# Editing a nanobody against a DUF2513 domain-containing protein

The target, a DUF2513 domain-containing protein from Gammaproteobacteria: MKIDHDYLKGLLEAFEDSGEPQTNIKLLLAQGYDYRTPEFLFHMRLLADRYLISRTNGGMGFGFSEASDSGGSWAVMPLRLTADGHDFLETMRNKEVWNTVKTGFKDASIGTLVDVSKRLFDGYVQKKIDGLLEQ

The starting nanobody, numbered sequentially along its chain: QVQLVETGGGLVQAGGSLRLSCAASGNTFIILDMGWFRQAPGKQRELVAAIPPKGFKIYADSVKGRFTISRDNTKGSVYLQMNSLKPEDTAVYYCAATRAPEDEDDYAYWGRGTQVTVSS

A model of the two together, with the target as the first chain:
Amino acid sequence: MKIDHDYLKGLLEAFEDSGEPQTNIKLLLAQGYDYRTPEFLFHMRLLADRYLISRTNGGMGFGFSEASDSGGSWAVMPLRLTADGHDFLETMRNKEVWNTVKTGFKDASIGTLVDVSKRLFDGYVQKKIDGLLEQ
Amino acid sequence: QVQLVETGGGLVQAGGSLRLSCAASGNTFIILDMGWFRQAPGKQRELVAAIPPKGFKIYADSVKGRFTISRDNTKGSVYLQMNSLKPEDTAVYYCAATRAPEDEDDYAYWGRGTQVTVSS
């Protein structure tokens, strides 16, 4: 399964849009991110692998358990964006950064997407700082 | 319409096991999301476990690893195997069903419930 950039951004936004400092897969379902689907599991694993999300208690995993019969199950547990997760989402809200990532790096790994997004965002900020200093 | 009948409740000592069964009537079982909910005295009804017709199961964190939900589409039944029972598991357990819930509170069909009592 390939990374869906719009799905990834929307999923991160769903974490942020919680009215609490945390969320869970029940709340994510209500926002259209269905824990029953393979697409949800795929993108959640990518976020967890890069420590963009975590359990609120600092424990391992994010609630999914493999089964030997090729099935799987979720436990409802409190999850949050990490600071790195918030930082990544911030870069994706910049329209210039996001459009560049979607068009120029669409087949990139999650690690490359995070690194490229940060570099592009830092360049945007520097350009903005330079503009302010010339006033 | 779907009618749901729970069986298998009773009194058990802490650390024991019970298996709840829910028989569903009607031809629509295979397309329904099936779930077990519980309500202890003075508490809100809570999700225990649910199993969709297709896709991943879900469990309350408090029961994960101790309880197992399963379904038999041929018999039109859903089961809850409850192991390592604790006094905190004491509640009325309800079987419930819906078509493609947007929220776990969207369950449309409910059984009458079966009492589970776990003594210390």

Every structure and every effect on binding described here was computed rather than measured.

## Tyrosine in place of Asp33

Tyrosine at binder position 33, in CDR1, was predicted to be very harmful. The aspartate had formed a salt bridge with Arg36, in a target loop, whereas the variant could not be reliably placed on the target. Lost charge pairing, added bulk or both may have been responsible. The starting design remained the template.

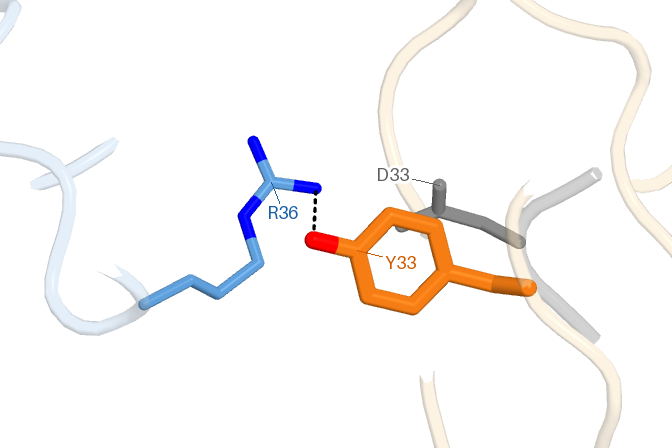
Tyrosine in place of Asp33 near target Arg36, with the old side chain gray, the new one orange and the target blue. Throughout, dashed lines are the polar contacts of just the one model drawn; the text counts only contacts that most of the models share.

## Leucine in place of Tyr59

Leucine at this CDR2 position left predicted binding about the same. Tyr59 had rested against target Ser73 and made backbone hydrogen bonds with Trp74 and Val76 of the same strand. Leucine kept all but the Val76 bond. Elsewhere, binder Lys64 lost a hydrogen bond to target Ser73, while binder Glu102 gained packing against target Leu29. The aromatic ring appeared dispensable, but the edit was not adopted.

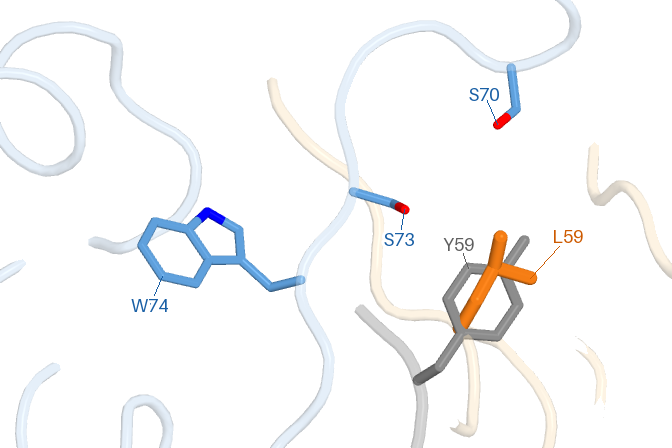
Leucine in place of Tyr59, with target Ser70, Ser73 and Trp74.

## Lysine in place of Glu102

With lysine at this CDR3 position, the modelled interaction got stronger. The glutamate had only grazed Leu29 and Ala30 on a target helix, whereas Lys102 made a backbone-to-backbone hydrogen bond with Ala30. That bond did not involve the side chain, so the charge reversal may have helped by changing how the loop sat. This variant became the template.

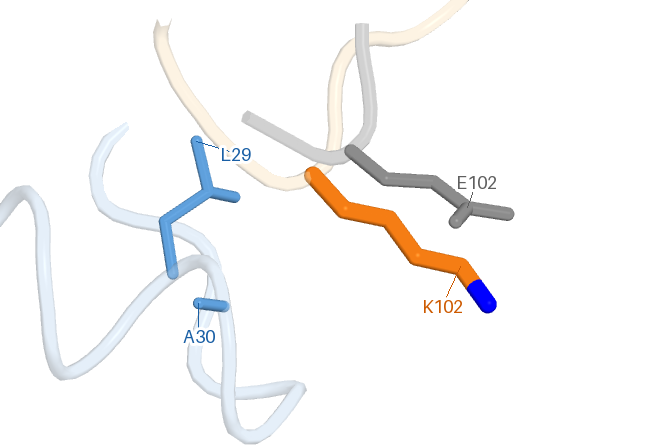
Lysine in place of Glu102, beside target Leu29 and Ala30.

## Leucine in place of Ile58, Pro101 and Glu104

Together, the three leucines were predicted to boost binding. In CDR2, Leu58 packed against target Ile25, Tyr35 and Val76, just as isoleucine had. In CDR3, Leu101 lacked the proline's backbone hydrogen bond to target Arg36 but extended its packing from Arg36 to Leu29 and Tyr35. Leu104 gave up the glutamate's salt bridge with target Lys26, yet still lay against that residue and also reached Leu29 and Tyr35.

Binder Asp105 took over the salt bridge, and binder Lys64 gained a hydrogen bond to the backbone of target Ser73. Covering more nonpolar surface while keeping a charged partner for Lys26 plausibly explained the gain, although no single leucine could be credited. All three entered the template.

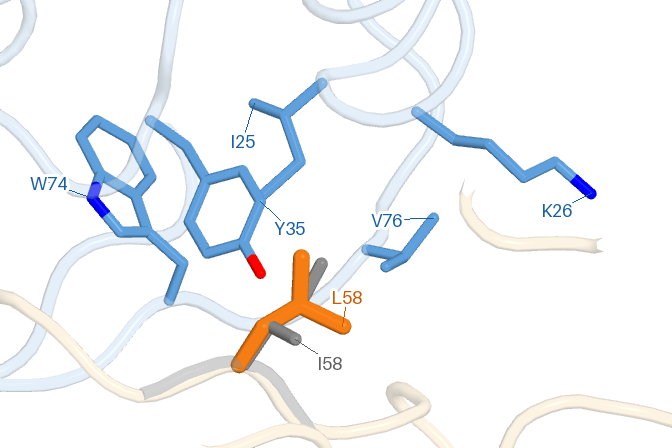
Leucine in place of Ile58, with target Ile25, Lys26, Tyr35, Trp74 and Val76.

## Asparagine in place of Thr28

This CDR1 edit was predicted to be harmless, though no help either. Neither residue made lasting contact with the target, which probably explained the indifference. Binder Asp105 stopped packing against target Lys26, at no evident cost. The template kept its threonine.

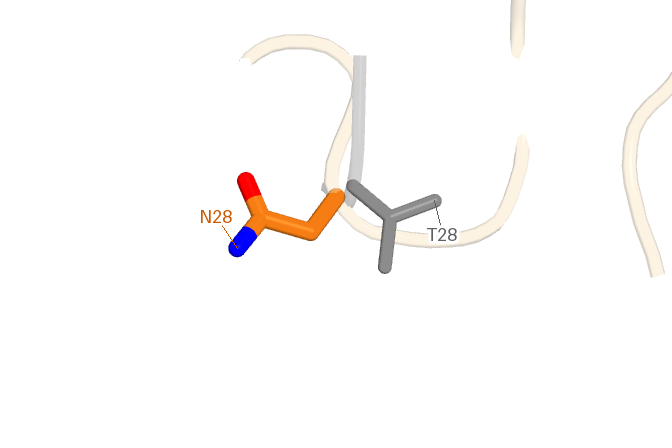
Asparagine in place of Thr28, with no target residue close enough to be drawn.

## Tryptophan in place of Asp33 and Leu58, valine in place of Leu104

These edits made the modelled interaction much weaker, and no dependable arrangement of the complex emerged. Trp33 could not reproduce the salt bridge with target Arg36. Trp58 brought a double ring where leucine had fitted against target Ile25, Tyr35 and Val76, and Val104 offered less reach toward target Lys26, Leu29 and Tyr35. Any of these could have contributed, and none was kept.

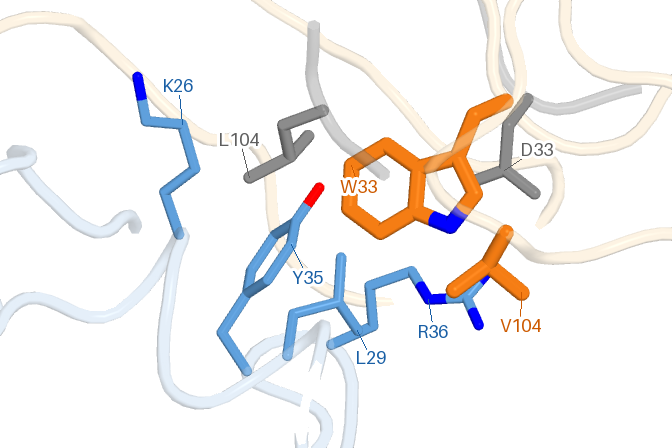
Valine in place of Leu104 and tryptophan in place of Asp33, laid onto the template's pose, with target Lys26, Leu29, Tyr35 and Arg36.

## Glutamate in place of Asp33, leucine in place of Lys57, threonine in place of Lys102

This combination was predicted to diminish binding greatly. Glu33 nevertheless preserved the salt bridge with target Arg36. In CDR2, Leu57 lost the lysine's salt bridge with target Asp69, but kept the backbone hydrogen bond with Trp74, added another with Gly72 and packed against Ser73.

Thr102 lost even the lysine's light contact with target Leu29 and Ala30, and neighbouring binder Leu101 came away from target Leu29, Tyr35 and Arg36. The longer acid or the threonine may have displaced CDR3, but the effects could not be separated. The template was unchanged.

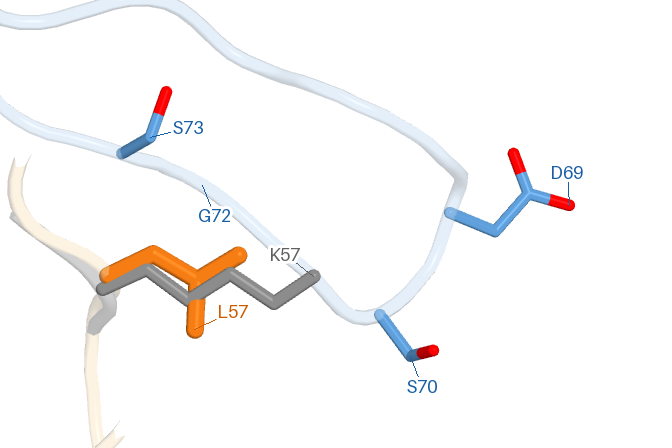
Leucine in place of Lys57, with target Asp69, Ser70, Gly72 and Ser73.

## Tryptophan in place of Asp33 and Lys102, tyrosine in place of Phe56

The three aromatic replacements were predicted to be highly harmful, and left the binder's position uncertain. Phe56, in CDR2, had made a backbone hydrogen bond with target Arg36 and nestled among Arg36, Thr37, Leu41, Phe64, Gly71, Gly72 and Trp74. Such close surroundings might not accommodate a hydroxyl. However, the variant also removed the acid at position 33 and added bulk beside the target helix at 102, so tyrosine could not be singled out. The edits were dropped.

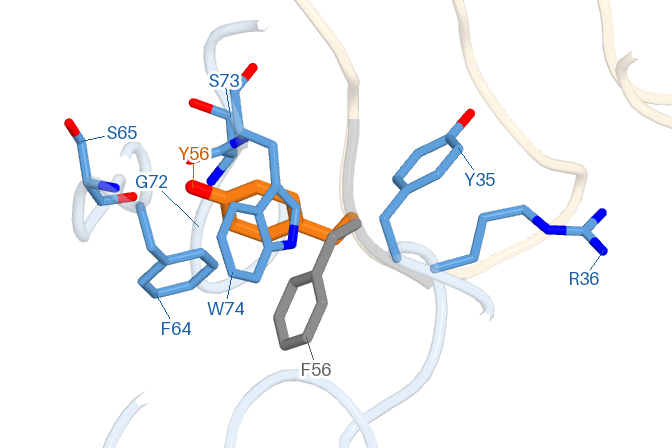
Tyrosine in place of Phe56, laid onto the template's pose, with target Tyr35, Arg36, Phe64, Ser65, Gly72, Ser73 and Trp74.

## Serine in place of Phe56, glutamate in place of Leu58, glutamine in place of Leu101

The modelled interaction became far weaker with these polar residues, and no convincing complex formed. Serine was too small to fill the space Phe56 had occupied. Glutamate brought a charge to the site facing target Ile25, Tyr35 and Val76, and glutamine replaced a leucine that had covered target Leu29, Tyr35 and Arg36. The combined loss of hydrophobic packing was a likely cause, and the template stood.

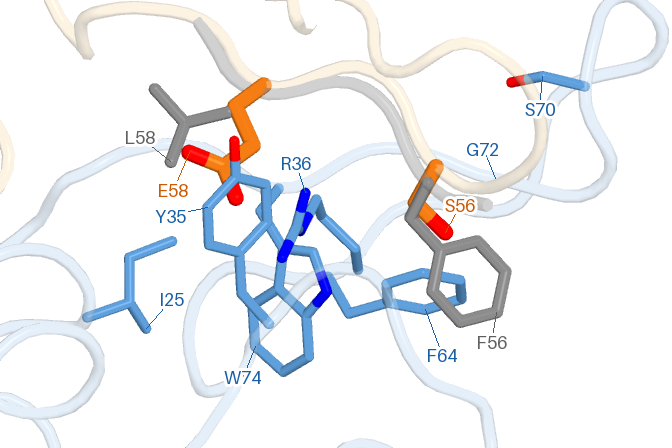
Serine in place of Phe56 and glutamate in place of Leu58, laid onto the template's pose, with target Ile25, Tyr35, Arg36, Phe64, Ser70, Gly72 and Trp74.

## Leucine in place of Lys57, valine in place of Thr98, aspartate in place of Ala100

This set was predicted to be helpful. Leu57 again traded the salt bridge with target Asp69 for packing on Ser73 and a backbone hydrogen bond with Gly72, while keeping the one with Trp74. Positions 98 and 100, in CDR3, had no persistent target contact before or after, so any contribution from them was probably indirect.

Binder Leu101 gained a backbone hydrogen bond to target Arg36. Both it and Leu104 lost contact with target Tyr35, and binder Phe56 lost its packing on target Trp74. The added backbone bonds may have outweighed these losses. The result also suggested that the other two edits lay behind the earlier setback involving Leu57. This variant became the template.

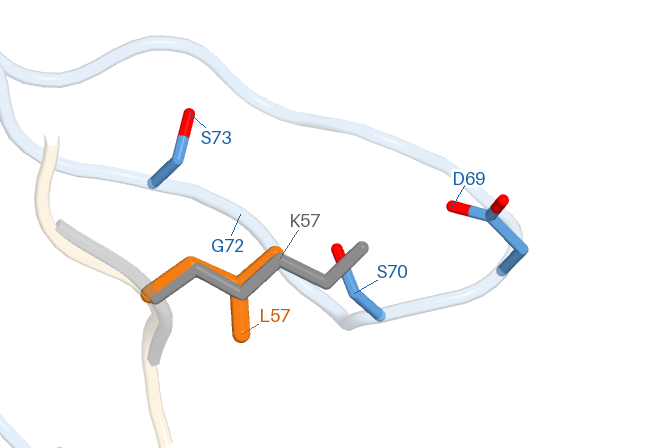
Leucine in place of Lys57, near target Asp69, Ser70, Gly72 and Ser73.

## Aspartate in place of Pro52

On its own, this CDR2 edit was predicted to diminish binding severely. Pro52 had packed against target Arg36. An acid near an arginine might seem attractive, but the variant had no well-defined position on the target. Proline may have been needed for its nonpolar ring or its restraint on the loop, and Arg36 already had a charged partner in binder Asp33. The proline stayed.

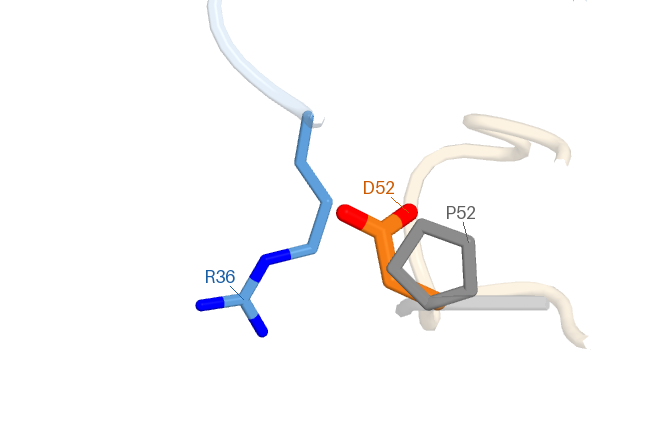
Aspartate in place of Pro52, laid onto the template's pose, beside target Arg36.

## Isoleucine in place of Leu57, valine in place of Leu104, serine in place of Asp105

These edits left the modelled interaction much weaker. Ile57 retained the contacts with target Ser73 and Trp74 but lost the backbone bond with Gly72. Val104 touched target Leu29 and Arg36 instead of Lys26 and Leu29, and Ser105 lost the salt bridge with Lys26.

Binder Leu101 also lost its packing on target Leu29 and its bond to Arg36. New packing, of binder Leu47 on target Lys26 and binder Phe56 on target Trp74, evidently did not compensate. The pattern suggested that CDR3 had slipped along the helix, and the variant was set aside.

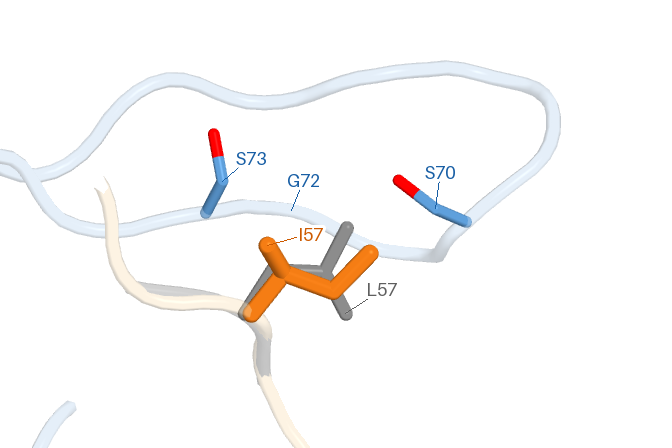
Isoleucine in place of Leu57, with target Ser70, Gly72 and Ser73.

## Aspartate in place of Pro52, tyrosine in place of Gly55 and Asp105

The prediction for this variant was strongly harmful, with no trustworthy placement on the target. Tyr55 added a ring where a CDR2 glycine had only skimmed target Arg36 and Ser70, and Tyr105 removed the acid paired with target Lys26. Since Asp52 alone had caused a large predicted loss, little could be learned about either tyrosine. None was carried forward.

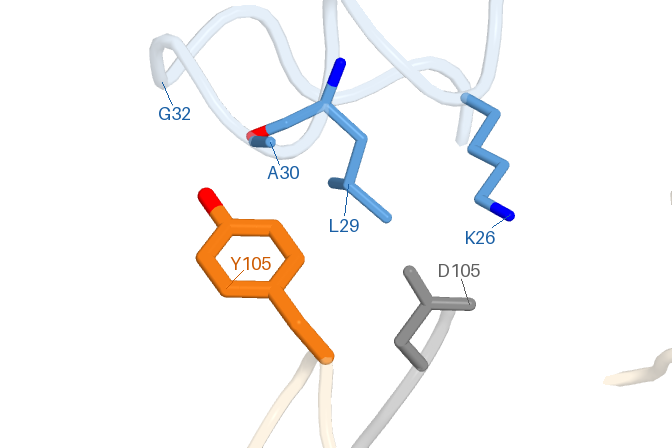
Tyrosine in place of Asp105, laid onto the template's pose, with target Lys26, Leu29, Ala30 and Gly32.

## Leucine in place of Phe56 and Asp103, tyrosine in place of Leu57

Predicted binding fell steeply with these edits, and the arrangement of the complex was unresolved. Leucine offered less surface than the Phe56 ring, which had touched target Pro38, Leu41 and Phe64, among others. Tyrosine enlarged a residue paired with the backbone of target Gly72 and Trp74. Asp103, in CDR3, had merely brushed target Leu29 and Ala30, so the CDR2 edits seemed the likelier causes. The template was retained.

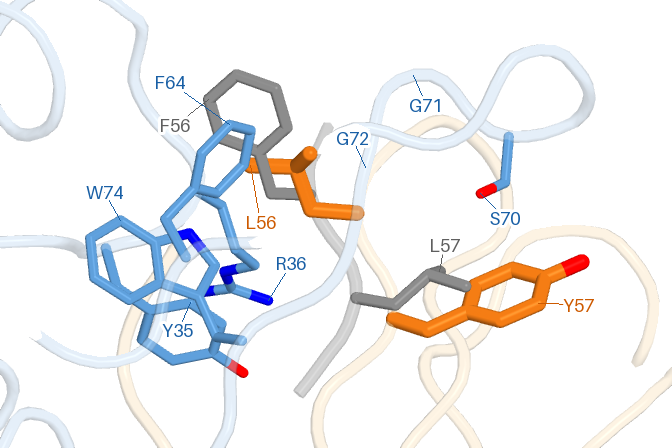
Leucine in place of Phe56 and tyrosine in place of Leu57, with target Tyr35, Arg36, Phe64, Ser70, Gly71, Gly72 and Trp74.

## Glutamate in place of Asp33, asparagine in place of Phe56, alanine in place of Leu57

This trio was predicted to diminish binding sharply and gave no credible complex. Asparagine put a small polar group where the ring had met target Leu41 and Phe64, and alanine trimmed the side chain lying on target Ser73. Glutamate lengthened the partner of target Arg36, as in an earlier unfavorable variant. The cause could not be isolated, and all three were discarded.

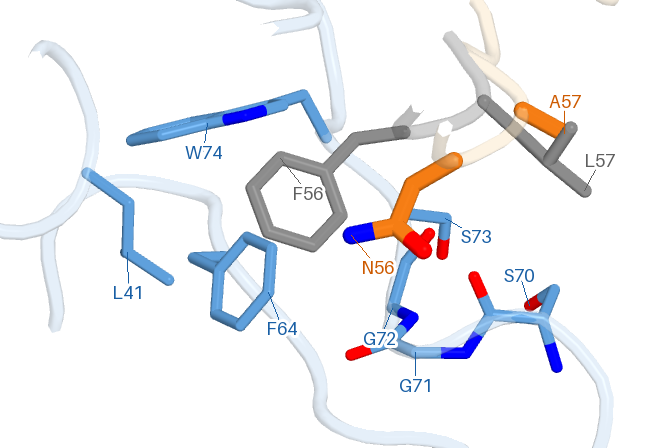
Asparagine in place of Phe56 and alanine in place of Leu57, laid onto the template's pose, with target Leu41, Phe64, Ser70, Gly71, Gly72, Ser73 and Trp74.

## Tyrosine in place of Asp33, alanine in place of Gly55, asparagine in place of Asp105

Under these edits the modelled interaction got far weaker, and the binder found no reliable position. The acids paired with target Arg36 and Lys26 were both gone, and Ala55 added a methyl group near target Arg36 and Ser70. Tyr33 had been very unfavorable by itself and could have accounted for the result. The template did not change.

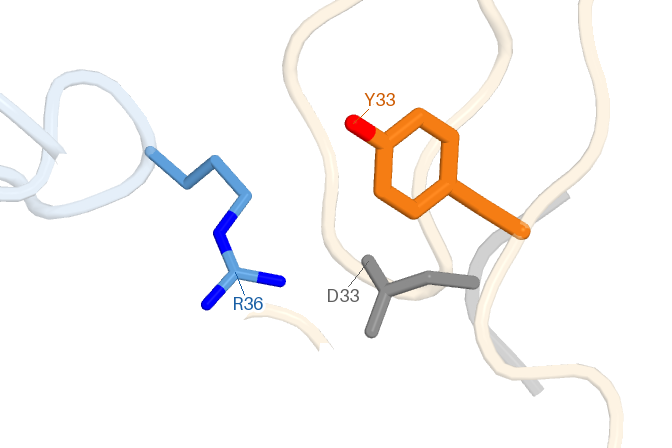
Tyrosine in place of Asp33, next to target Arg36.

## Proline in place of Gly55, phenylalanine in place of Leu58, tyrosine in place of Asp105

These replacements were predicted to be very harmful, leaving the binding geometry in doubt. Proline restricted the CDR2 backbone where glycine had allowed freedom. Phenylalanine may have crowded the site that Leu58 occupied against target Ile25, Tyr35, Trp74 and Val76, and tyrosine could not maintain the salt bridge with target Lys26. Their separate effects remained unknown, and none was adopted.

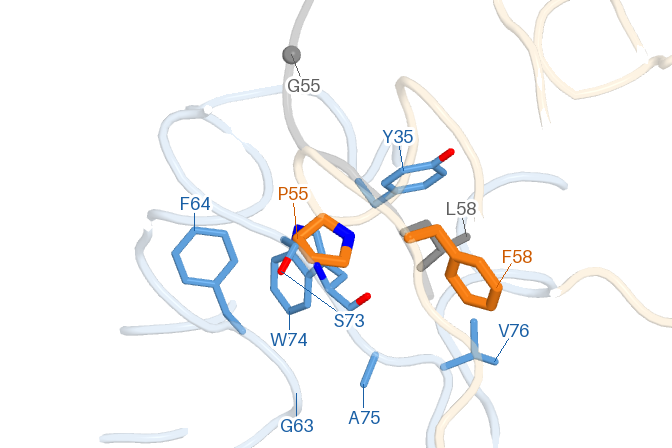
Phenylalanine in place of Leu58 and proline in place of Gly55, laid onto the template's pose, with target Tyr35, Gly63, Phe64, Ser73, Trp74, Ala75 and Val76.

## The resulting design

The best design carried leucine in place of Lys57, Ile58, Pro101 and Glu104, valine in place of Thr98, aspartate in place of Ala100 and lysine in place of Glu102. Its interface was modelled with confidence, and its predicted binding was far stronger than that of the starting nanobody.

Its sequence: QVQLVETGGGLVQAGGSLRLSCAASGNTFIILDMGWFRQAPGKQRELVAAIPPKGFLLYADSVKGRFTISRDNTKGSVYLQMNSLKPEDTAVYYCAAVRDLKDLDDYAYWGRGTQVTVSS

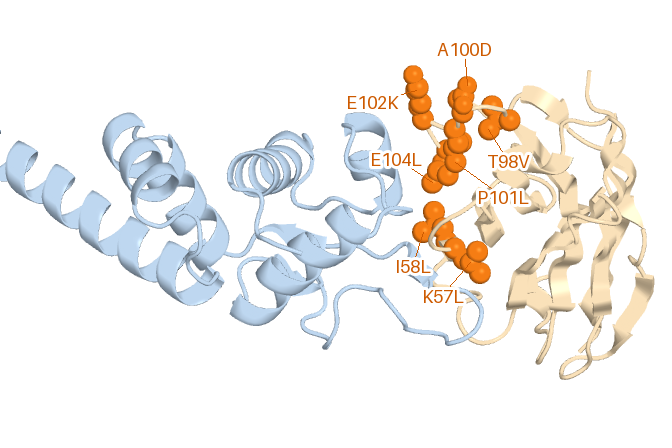
The whole final complex, with the target pale blue, the binder pale orange and side chains that differ from the start as orange spheres.

## What this target wants from a binder

Around target Arg36, the predictions favored aspartate at binder position 33 and proline at 52, the two positions where single edits caused large losses. They also favored phenylalanine at 56, lying against target Pro38, Leu41 and Phe64, although its replacements were tested only in combinations.

Along the target stretch from Gly72 to Val76, the favored design made backbone hydrogen bonds through binder residues 57 and 59, supported by framework Lys64. Leucine suited position 57, tyrosine or leucine served at 59, and a medium-sized aliphatic residue at 58 covered target Ile25, Tyr35 and Val76. At the target helix, the predictions favored binder leucines at 101 and 104 against Leu29, lysine at 102, and aspartate at 105 to pair with Lys26.

The edits to avoid, on these predictions, were tyrosine at 33 and aspartate at 52. With less certainty, because they came from combined edits, the results also argued against other replacements of Asp33, any change to Gly55 or Phe56, aromatic or charged residues at 58, a shorter side chain at 104 and loss of the acid at 105.